Reading a minibinder interface on a fibroblast growth factor

A tyrosine stands in a loop near the start of the target, offering an aromatic ring to lean on and a hydroxyl to hydrogen bond with. The target is a fibroblast growth factor from the fish group Otophysi, possibly just one domain of it, and the binder is a 79-residue miniprotein that meets it with two helices.

Target: MEASGGQAGVQDYRRRTRLHCLNGGYHLLILPDGAVQGSREEEHRYSVLRIKAVSPGVVVIEGVEAGRFLSMSEDGTLYGSPSVTDESYFLERIEENHYNTYQSQKYGPNWYVGLKKNGNPKNGSRTHIGQKAIFFLPLQLDQMKD

Starting binder: ESKEEIREEIKMLAKAIISRAKMYKDVLKDLAEVSGSGSEDEREILAYDSEYTGYSIISLIIELIVQLERLDDDDDDDQ

Co-folded model of the target and the binder:
Amino acid sequence: MEASGGQAGVQDYRRRTRLHCLNGGYHLLILPDGAVQGSREEEHRYSVLRIKAVSPGVVVIEGVEAGRFLSMSEDGTLYGSPSVTDESYFLERIEENHYNTYQSQKYGPNWYVGLKKNGNPKNGSRTHIGQKAIFFLPLQLDQMKD
Amino acid sequence: ESKEEIREEIKMLAKAIISRAKMYKDVLKDLAEVSGSGSEDEREILAYDSEYTGYSIISLIIELIVQLERLDDDDDDDQ
Repeated sequence: MEASGGQAGVQDYRRRTRLHCLNGGYHLLILPDGAVQGSREEEHRYSVLRIKAVSPGVVVIEGVEAGRFLSMSEDGTLYGSPSVTDESYFLERIEENHYNTYQSQKYGPNWYVGLKKNGNPKNGSRTHIGQKAIFFLPLQLDQMKD
Repeated sequence: ESKEEIREEIKMLAKAIISRAKMYKDVLKDLAEVSGSGSEDEREILAYDSEYTGYSIISLIIELIVQLERLDDDDDDDQ
């Protein structure tokens, strides 16, 4: 009964996941200062995320090491918030190319989480469904590895 | 697209399939645990996640097969 992660209950199955971006092969990072970036480092400590569904198709994404929540501001800027706010909810979908997209629930439709070809975050207001930048493949980490 | 790029895509797809398969096993286990006792909201989320995860595994397997066939189809025209 010793559950990790606060009683390892329902919806804890994605507590250690990396998001691999199709555009340039970057993993999404949430940094301690709230910056969002991409890195090609295969096992970057700040690429480990917890993705938790709060309703069907709606998720909150936490940077486990940074303790911050992926959020999108009203001007489309991605950042890591120290707490969950109404800017921290994303619509998660599997697209026809088998990758996931994440749209701002508050400012959507068509404002996506994305990484540019150079690994920097793409402003949500400049995204659309035709771009490689917005497609992510979730990669679940082994929970038994220390 | 070069054969090396196709091989890297295949490796990433395989990792993704394994990851989603682990998720699928866990979500089914959680769904079984809340059956008949959990909240209606928890069951609805888990049912959605189960369908989502299962669909993604099937889609990734199909894409993996497509990429494997690209390696075979490039034998004569490998550039």

Every structure and every verdict on binding here is predicted, and none is measured. At the outset, the binder's first helix runs past the target's His20, the strand from Leu137 to Gln140, and that tyrosine, Tyr13. The second reaches Ala53 to Gly57, Glu92, Ile94 and His98. Each trial mutates the incumbent, the leading binder at that point, and is compared with it.

1. What does E42Q do to a second-helix glutamate that rests against the target's Val10? The predicted effect is neutral, and the starting design remains the incumbent. The glutamine only grazes the target's Gln11, which suggests that neither the charge nor the Val10 contact matters much.

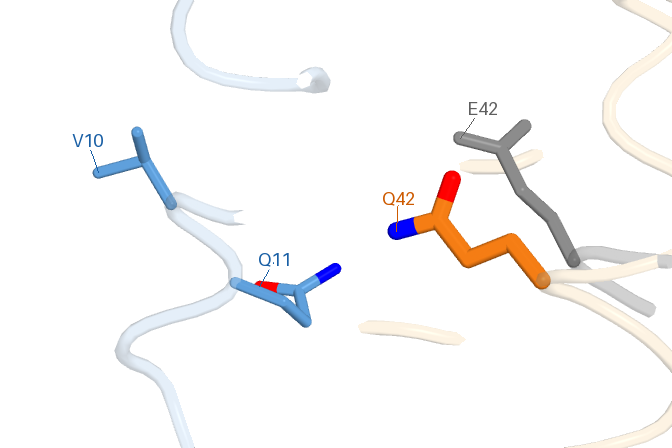
E42Q beside the target's Val10 and Gln11, with the old side chain gray, the new one orange and target residues blue, as in all close-ups. These views use one predicted model apiece and draw its polar contacts as dashes; only those that persist from model to model count as bonds in the text.

2. How do S19E and D30P fare in the first helix, where Ser19 touches the target's Leu139 and hydrogen bonds to its Gln140 backbone, and Asp30 brushes its Val10 and Gln11? The modelled interface deteriorates, and no reliable placement emerges. Glutamate may crowd the strand, and proline may disrupt the helix, but the trial cannot separate them.

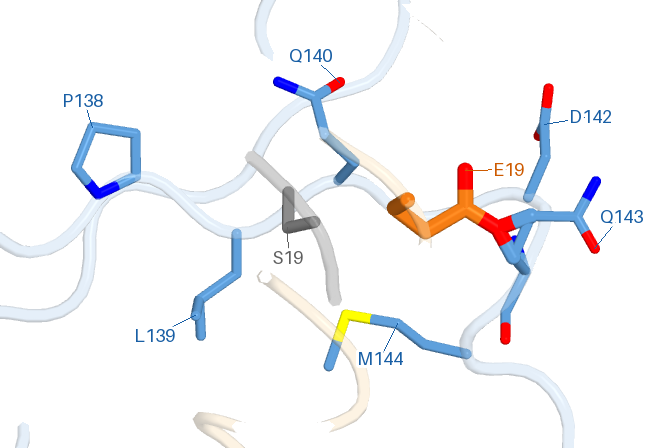
S19E by the target's Leu139, Gln140 and Asp142.

3. What about E9S, which shortens a first-helix glutamate in faint contact with the target's Tyr99? The predicted effect is negative, and the binder's position becomes uncertain. So light a contact does not explain this, though serine's weaker preference for helices may contribute.

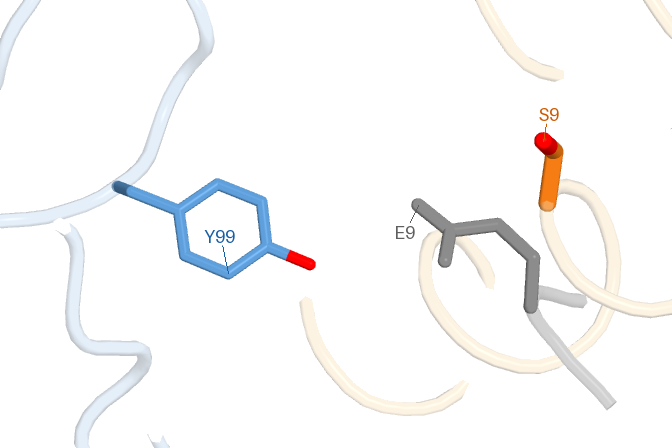
E9S near the target's Tyr99.

4. The binder's Arg20, in the first helix, hydrogen bonds to the target's Asn100 and lies against its Pro138, so what follows from R20Y? The modelled interface improves greatly, and this design becomes the incumbent. The tyrosine lies against the target's Gln140 and hydrogen bonds to it, while the binder resettles and its Tyr52 gains a hydrogen bond to the target's Arg14. A rigid ring with a polar tip probably suits this strand better than a flexible, charged chain.

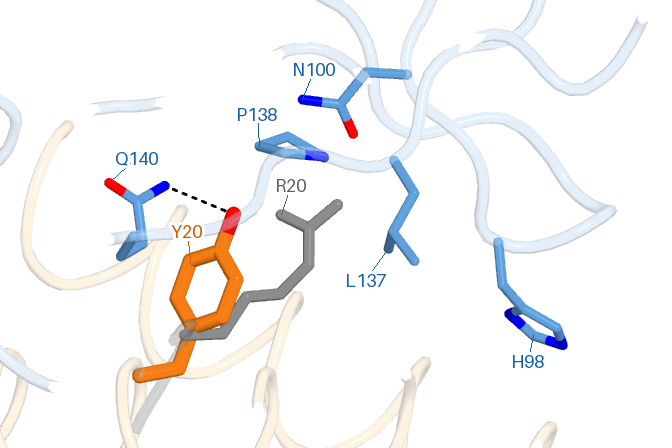
R20Y among the target's Asn100, Pro138 and Gln140.

5. What happens with E9R and Y55L, given that Glu9 now hydrogen bonds to the target's Tyr99 and the second helix's Tyr55 sits against its Ile94? The predicted effect is positive, and both mutations are carried forward. Each new residue only skims its old partner, but the binder's Ala16, Ser19 and Tyr20 gain contacts with the target's Leu137, Gln140 backbone and Pro138, respectively. Better seating along the strand may be the reason, though neither mutation can be credited alone.

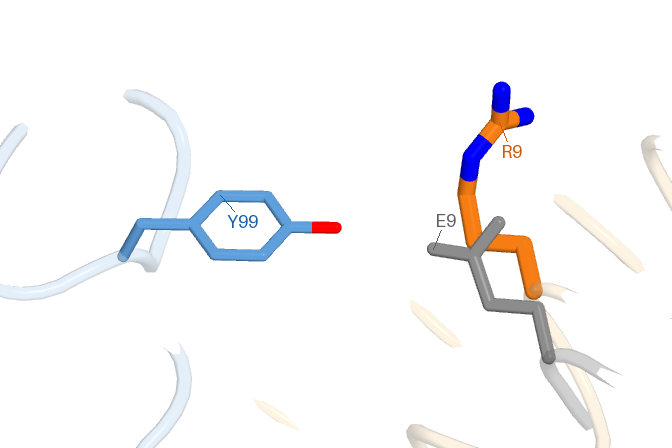
E9R near the target's Tyr99.

6. Consider M12F and K22I in the first helix: what comes of replacing a methionine that contacts the target's His20 and Leu139, and a lysine that just reaches its Asp142? The modelled interface deteriorates. Phenylalanine keeps Leu139 but loses His20, isoleucine meets the target's Gln143, and the binder's Asp49 loses a salt bridge to the target's Arg15. A stiff ring may fit less well than methionine, although K22I could also be responsible.

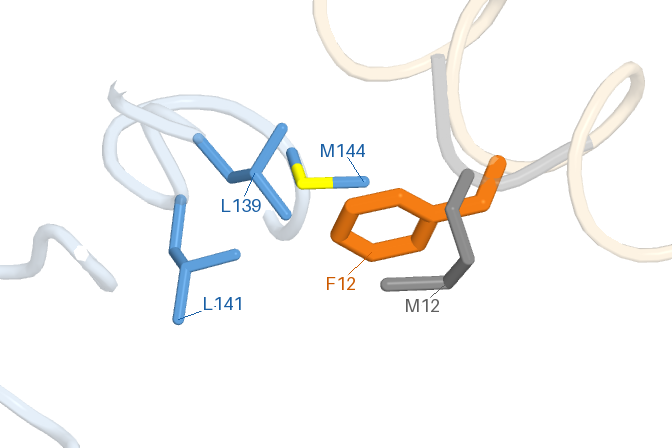
M12F by the target's Leu139, Leu141 and Met144, with the old binder overlaid on the new pose.

7. Do D26E and L46Q matter, when the first helix's Asp26 has no lasting partner and the second helix's Leu46 hardly reaches the target's Arg14? The modelled interface improves, and the pair joins the incumbent. Gln46 rests on the target's Tyr13 and hydrogen bonds to it, while Glu26 brushes it. The binder's Met23 and Asp30 also engage that ring, although contacts with the target's Arg15 go. Enclosing Tyr13 plausibly explains the gain, which belongs to the pair.

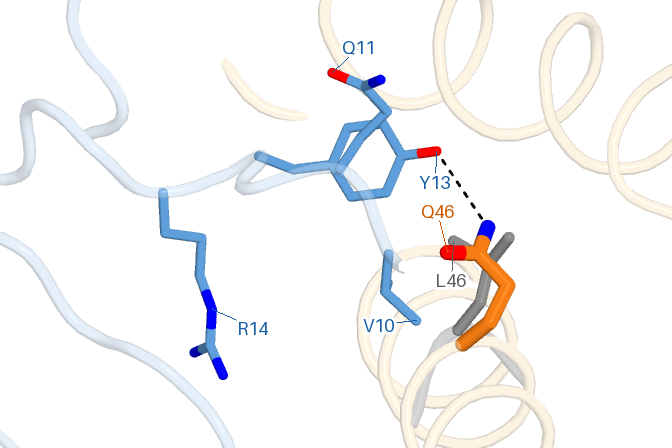
L46Q beside the target's Tyr13 and Arg14.

8. What do M12H and S19H bring, with Met12 against the target's His20 and Leu139, and Ser19 bonded to its Gln140 backbone? The predicted effect is strongly negative. The binder moves, its His12 turning to the target's Glu42 and Glu43 and its His19 spreading from the target's Gln140 to Asp142. Despite new hydrogen bonds there, the binder's Tyr20 loses its bond to Gln140 and its Gln46 the bond to Tyr13. The new contacts seem to come at the expense of better ones.

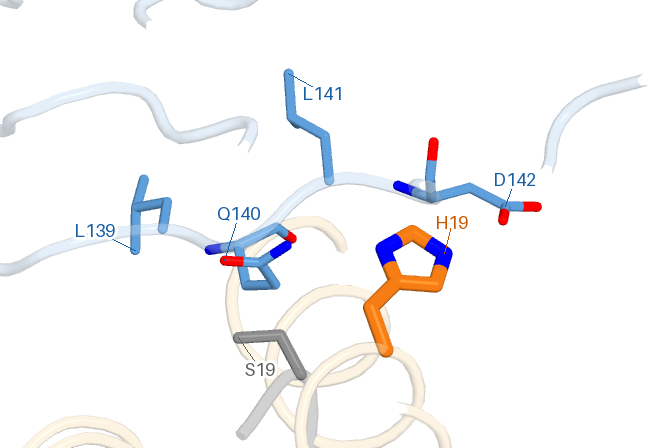
S19H along the target's Leu139 to Asp142.

9. Suppose S19H, replacing that same backbone-bonded serine, comes with E42Q, at a binder glutamate that now lacks a regular partner? The modelled interface deteriorates sharply. His19 bonds to the target's Leu141 backbone instead, the binder's Gln42 stays unengaged, and the hydrogen bond from its Tyr20 to Gln140 is lost. Since E42Q was neutral on the starting design, the histidine is the likelier cause.

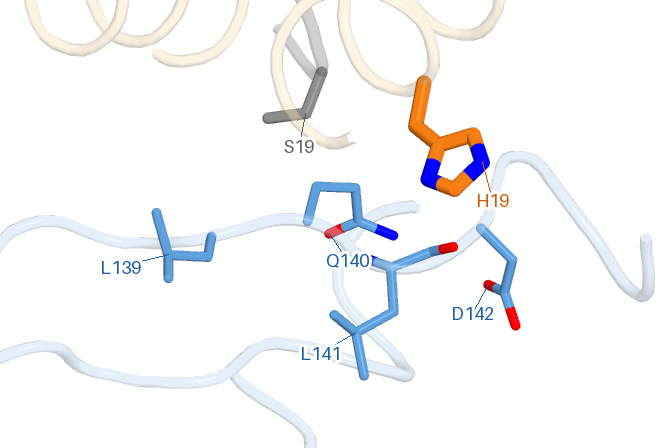
S19H by the target's Gln140 and Leu141.

10. What does M12H do alone to the methionine lying against the target's His20 and Leu139? Its predicted effect is negative. The histidine leaves both to hydrogen bond with the target's Glu42, and the binder's Tyr20 and Ser59 lose their hydrogen bonds to the target's Gln140 and His98. This patch apparently prefers a flexible, nonpolar chain. The loss is milder than in trial 8, suggesting that S19H added a cost there.

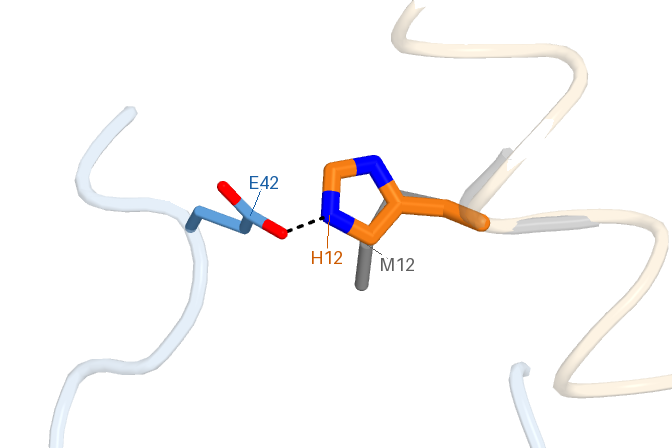
M12H and the target's Glu42, with the old binder overlaid on the new pose.

11. The first helix's Lys15 forms a salt bridge with the target's Glu42, and Ser19 holds the target's Gln140 backbone, so where do K15L and S19H lead? The modelled interface deteriorates badly, leaving no trustworthy arrangement of the chains. Leucine cannot form the salt bridge and histidine may crowd the strand, but their shares are unknown.

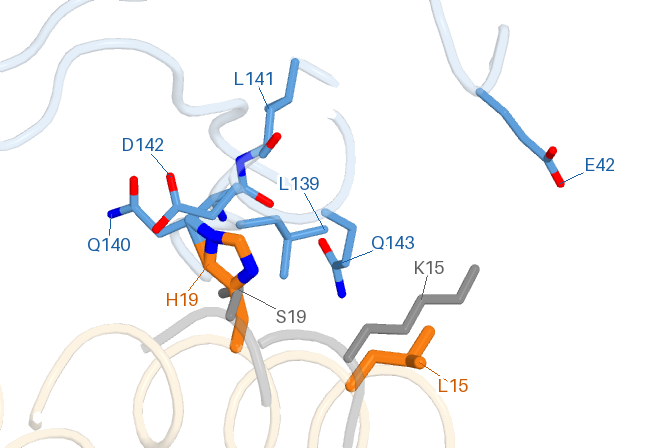
S19H and K15L near the target's Glu42 and Gln140.

12. And if S19H, again at the serine beside the target's Gln140, accompanies L60A, at a second-helix leucine touching the target's Leu137? The predicted effect is heavily negative, with no dependable docking. Alanine probably falls short of Leu137, which may compound the extra bulk at position 19.

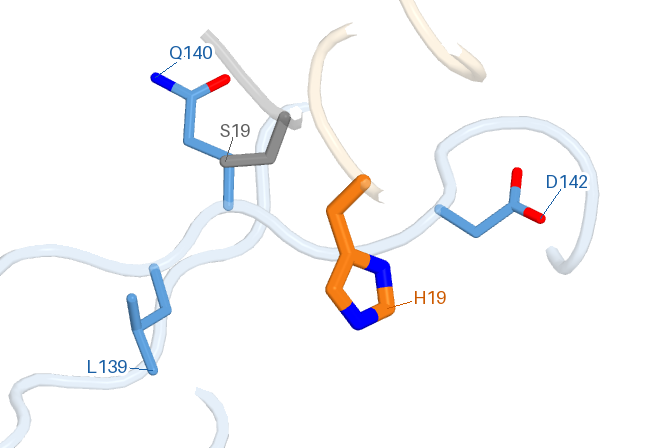
S19H by the target's Leu139, Gln140 and Asp142.

13. How does S19H combine with D30A, when the serine bonds to the target's Gln140 and the aspartate to its Tyr13? The modelled interface deteriorates. Ala30 still touches Tyr13 but cannot make the hydrogen bond, and His19 bonds to the target's Gln140 and Asp142 backbone. The binder shifts, its Leu13 and Ala16 leaving the target's Leu137. The contacts do not explain why this pairing costs less than the others containing S19H.

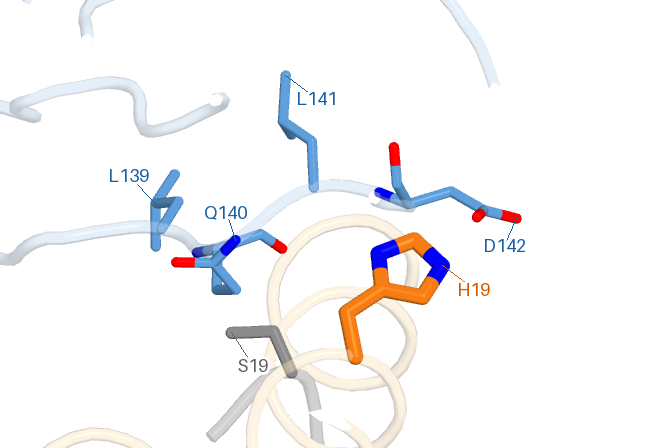
S19H alongside the target's Gln140, Leu141 and Asp142.

14. Met23 in the first helix touches the target's Tyr13, Arg14, Gln140 and Gln143, while Tyr52 in the second hydrogen bonds to its Arg14 and Asn100 and lies against its Glu92 and Ile94. What results from M23H and Y52M? The predicted effect is negative, and large. His23 bonds to the Arg14 backbone and keeps Gln140, but releases Tyr13 and Gln143. Met52 retains Glu92 and Ile94 but, lacking a hydroxyl, loses the hydrogen bonds. Both old residues link separate parts of the site, so either loss could matter.

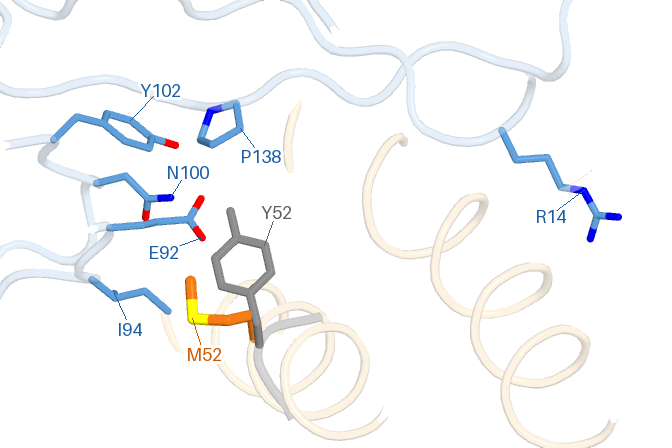
Y52M among the target's Arg14, Glu92, Ile94 and Asn100.

15. What of M12Y and L60M, at the methionine by the target's His20 and Leu139 and the leucine by its Leu137? The modelled interface deteriorates severely, and the binder cannot be placed with confidence. A poorly fitting ring at position 12 would agree with earlier trials, but L60M may contribute too.

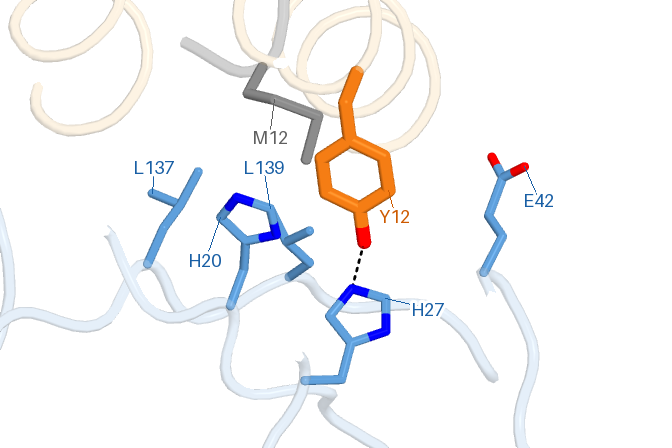
M12Y near the target's His20, Leu137 and Leu139.

16. How does M12H, replacing the partner of the target's His20 and Leu139, fare with S39D, at a binder loop serine with no persistent contact? The predicted effect is negative. His12 again moves to the target's Glu42, Asp39 finds no partner, and the binder slides, its Leu13 and Ala16 leaving the target's Leu137. The outcome resembles M12H alone, so the aspartate seems to add little.

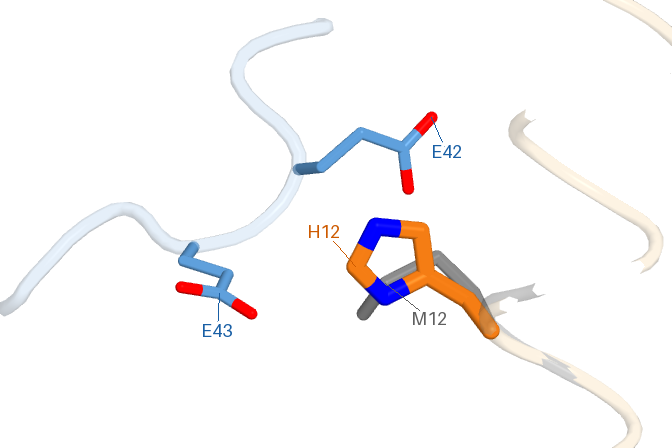
M12H near the target's Glu42 and Glu43, with the old binder overlaid on the new pose.

17. What does V27A do to a first-helix valine resting on the target's Tyr13? The modelled interface deteriorates greatly. Alanine still touches the ring, but the binder's Ala16 and Glu63 no longer nestle against the target's Leu137 and Tyr99. Valine's extra bulk may brace the helix, though the contacts only partly explain so large a loss.

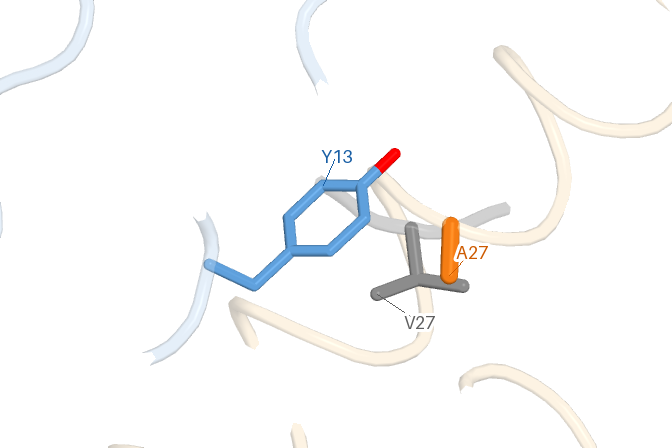
V27A against the target's Tyr13.

The best design overall is the incumbent from trial 7, carrying E9R, R20Y, D26E, L46Q and Y55L. Its interface is confidently predicted, and in the models it is far better than the start.

Final binder: ESKEEIRERIKMLAKAIISYAKMYKEVLKDLAEVSGSGSEDEREIQAYDSEYTGLSIISLIIELIVQLERLDDDDDDDQ

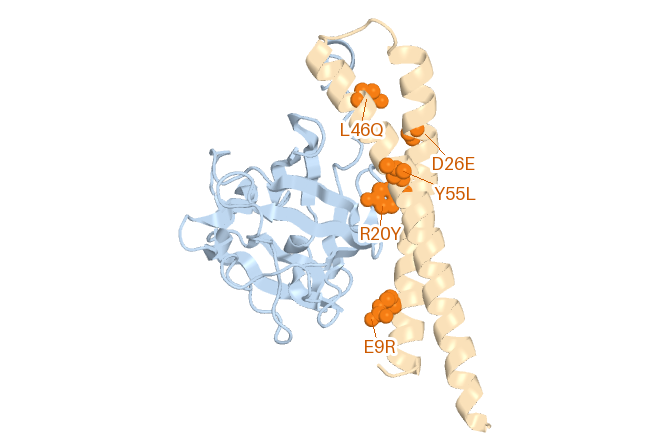
The final complex, with the target pale blue, the binder pale orange and the side chains that differ from the start as orange spheres.

So what does this target want? Around its Tyr13, the predictions favor a mixed collar of binder side chains: nonpolar Met23 and Val27 against the ring, with Asp30 and Gln46 supplying hydrogen bonds. Of these, only Val27 is tested alone. Along the target's Leu137 to Gln140, they favor tyrosine at binder position 20, the clearest single gain, with flexible, nonpolar methionine at 12 and small, polar serine at 19.

The favored design also uses Tyr52 to link the target's Arg14 and Asn100, Leu60 to cover its Leu137, and Lys15 to pair with its Glu42, though these change only alongside other mutations. The binder's Ile45 and Tyr48 cover the target's Ala53 to Gly57, and its Ser59 and Glu63 meet the target's His98 and Tyr99, all untested.

The predictions disfavor serine at 9, alanine at 27 and histidine at 12, and every trial with a ring at 12 or a larger residue at 19 loses ground. A new hydrogen bond appears to be a poor trade when it draws the first helix out of its seat.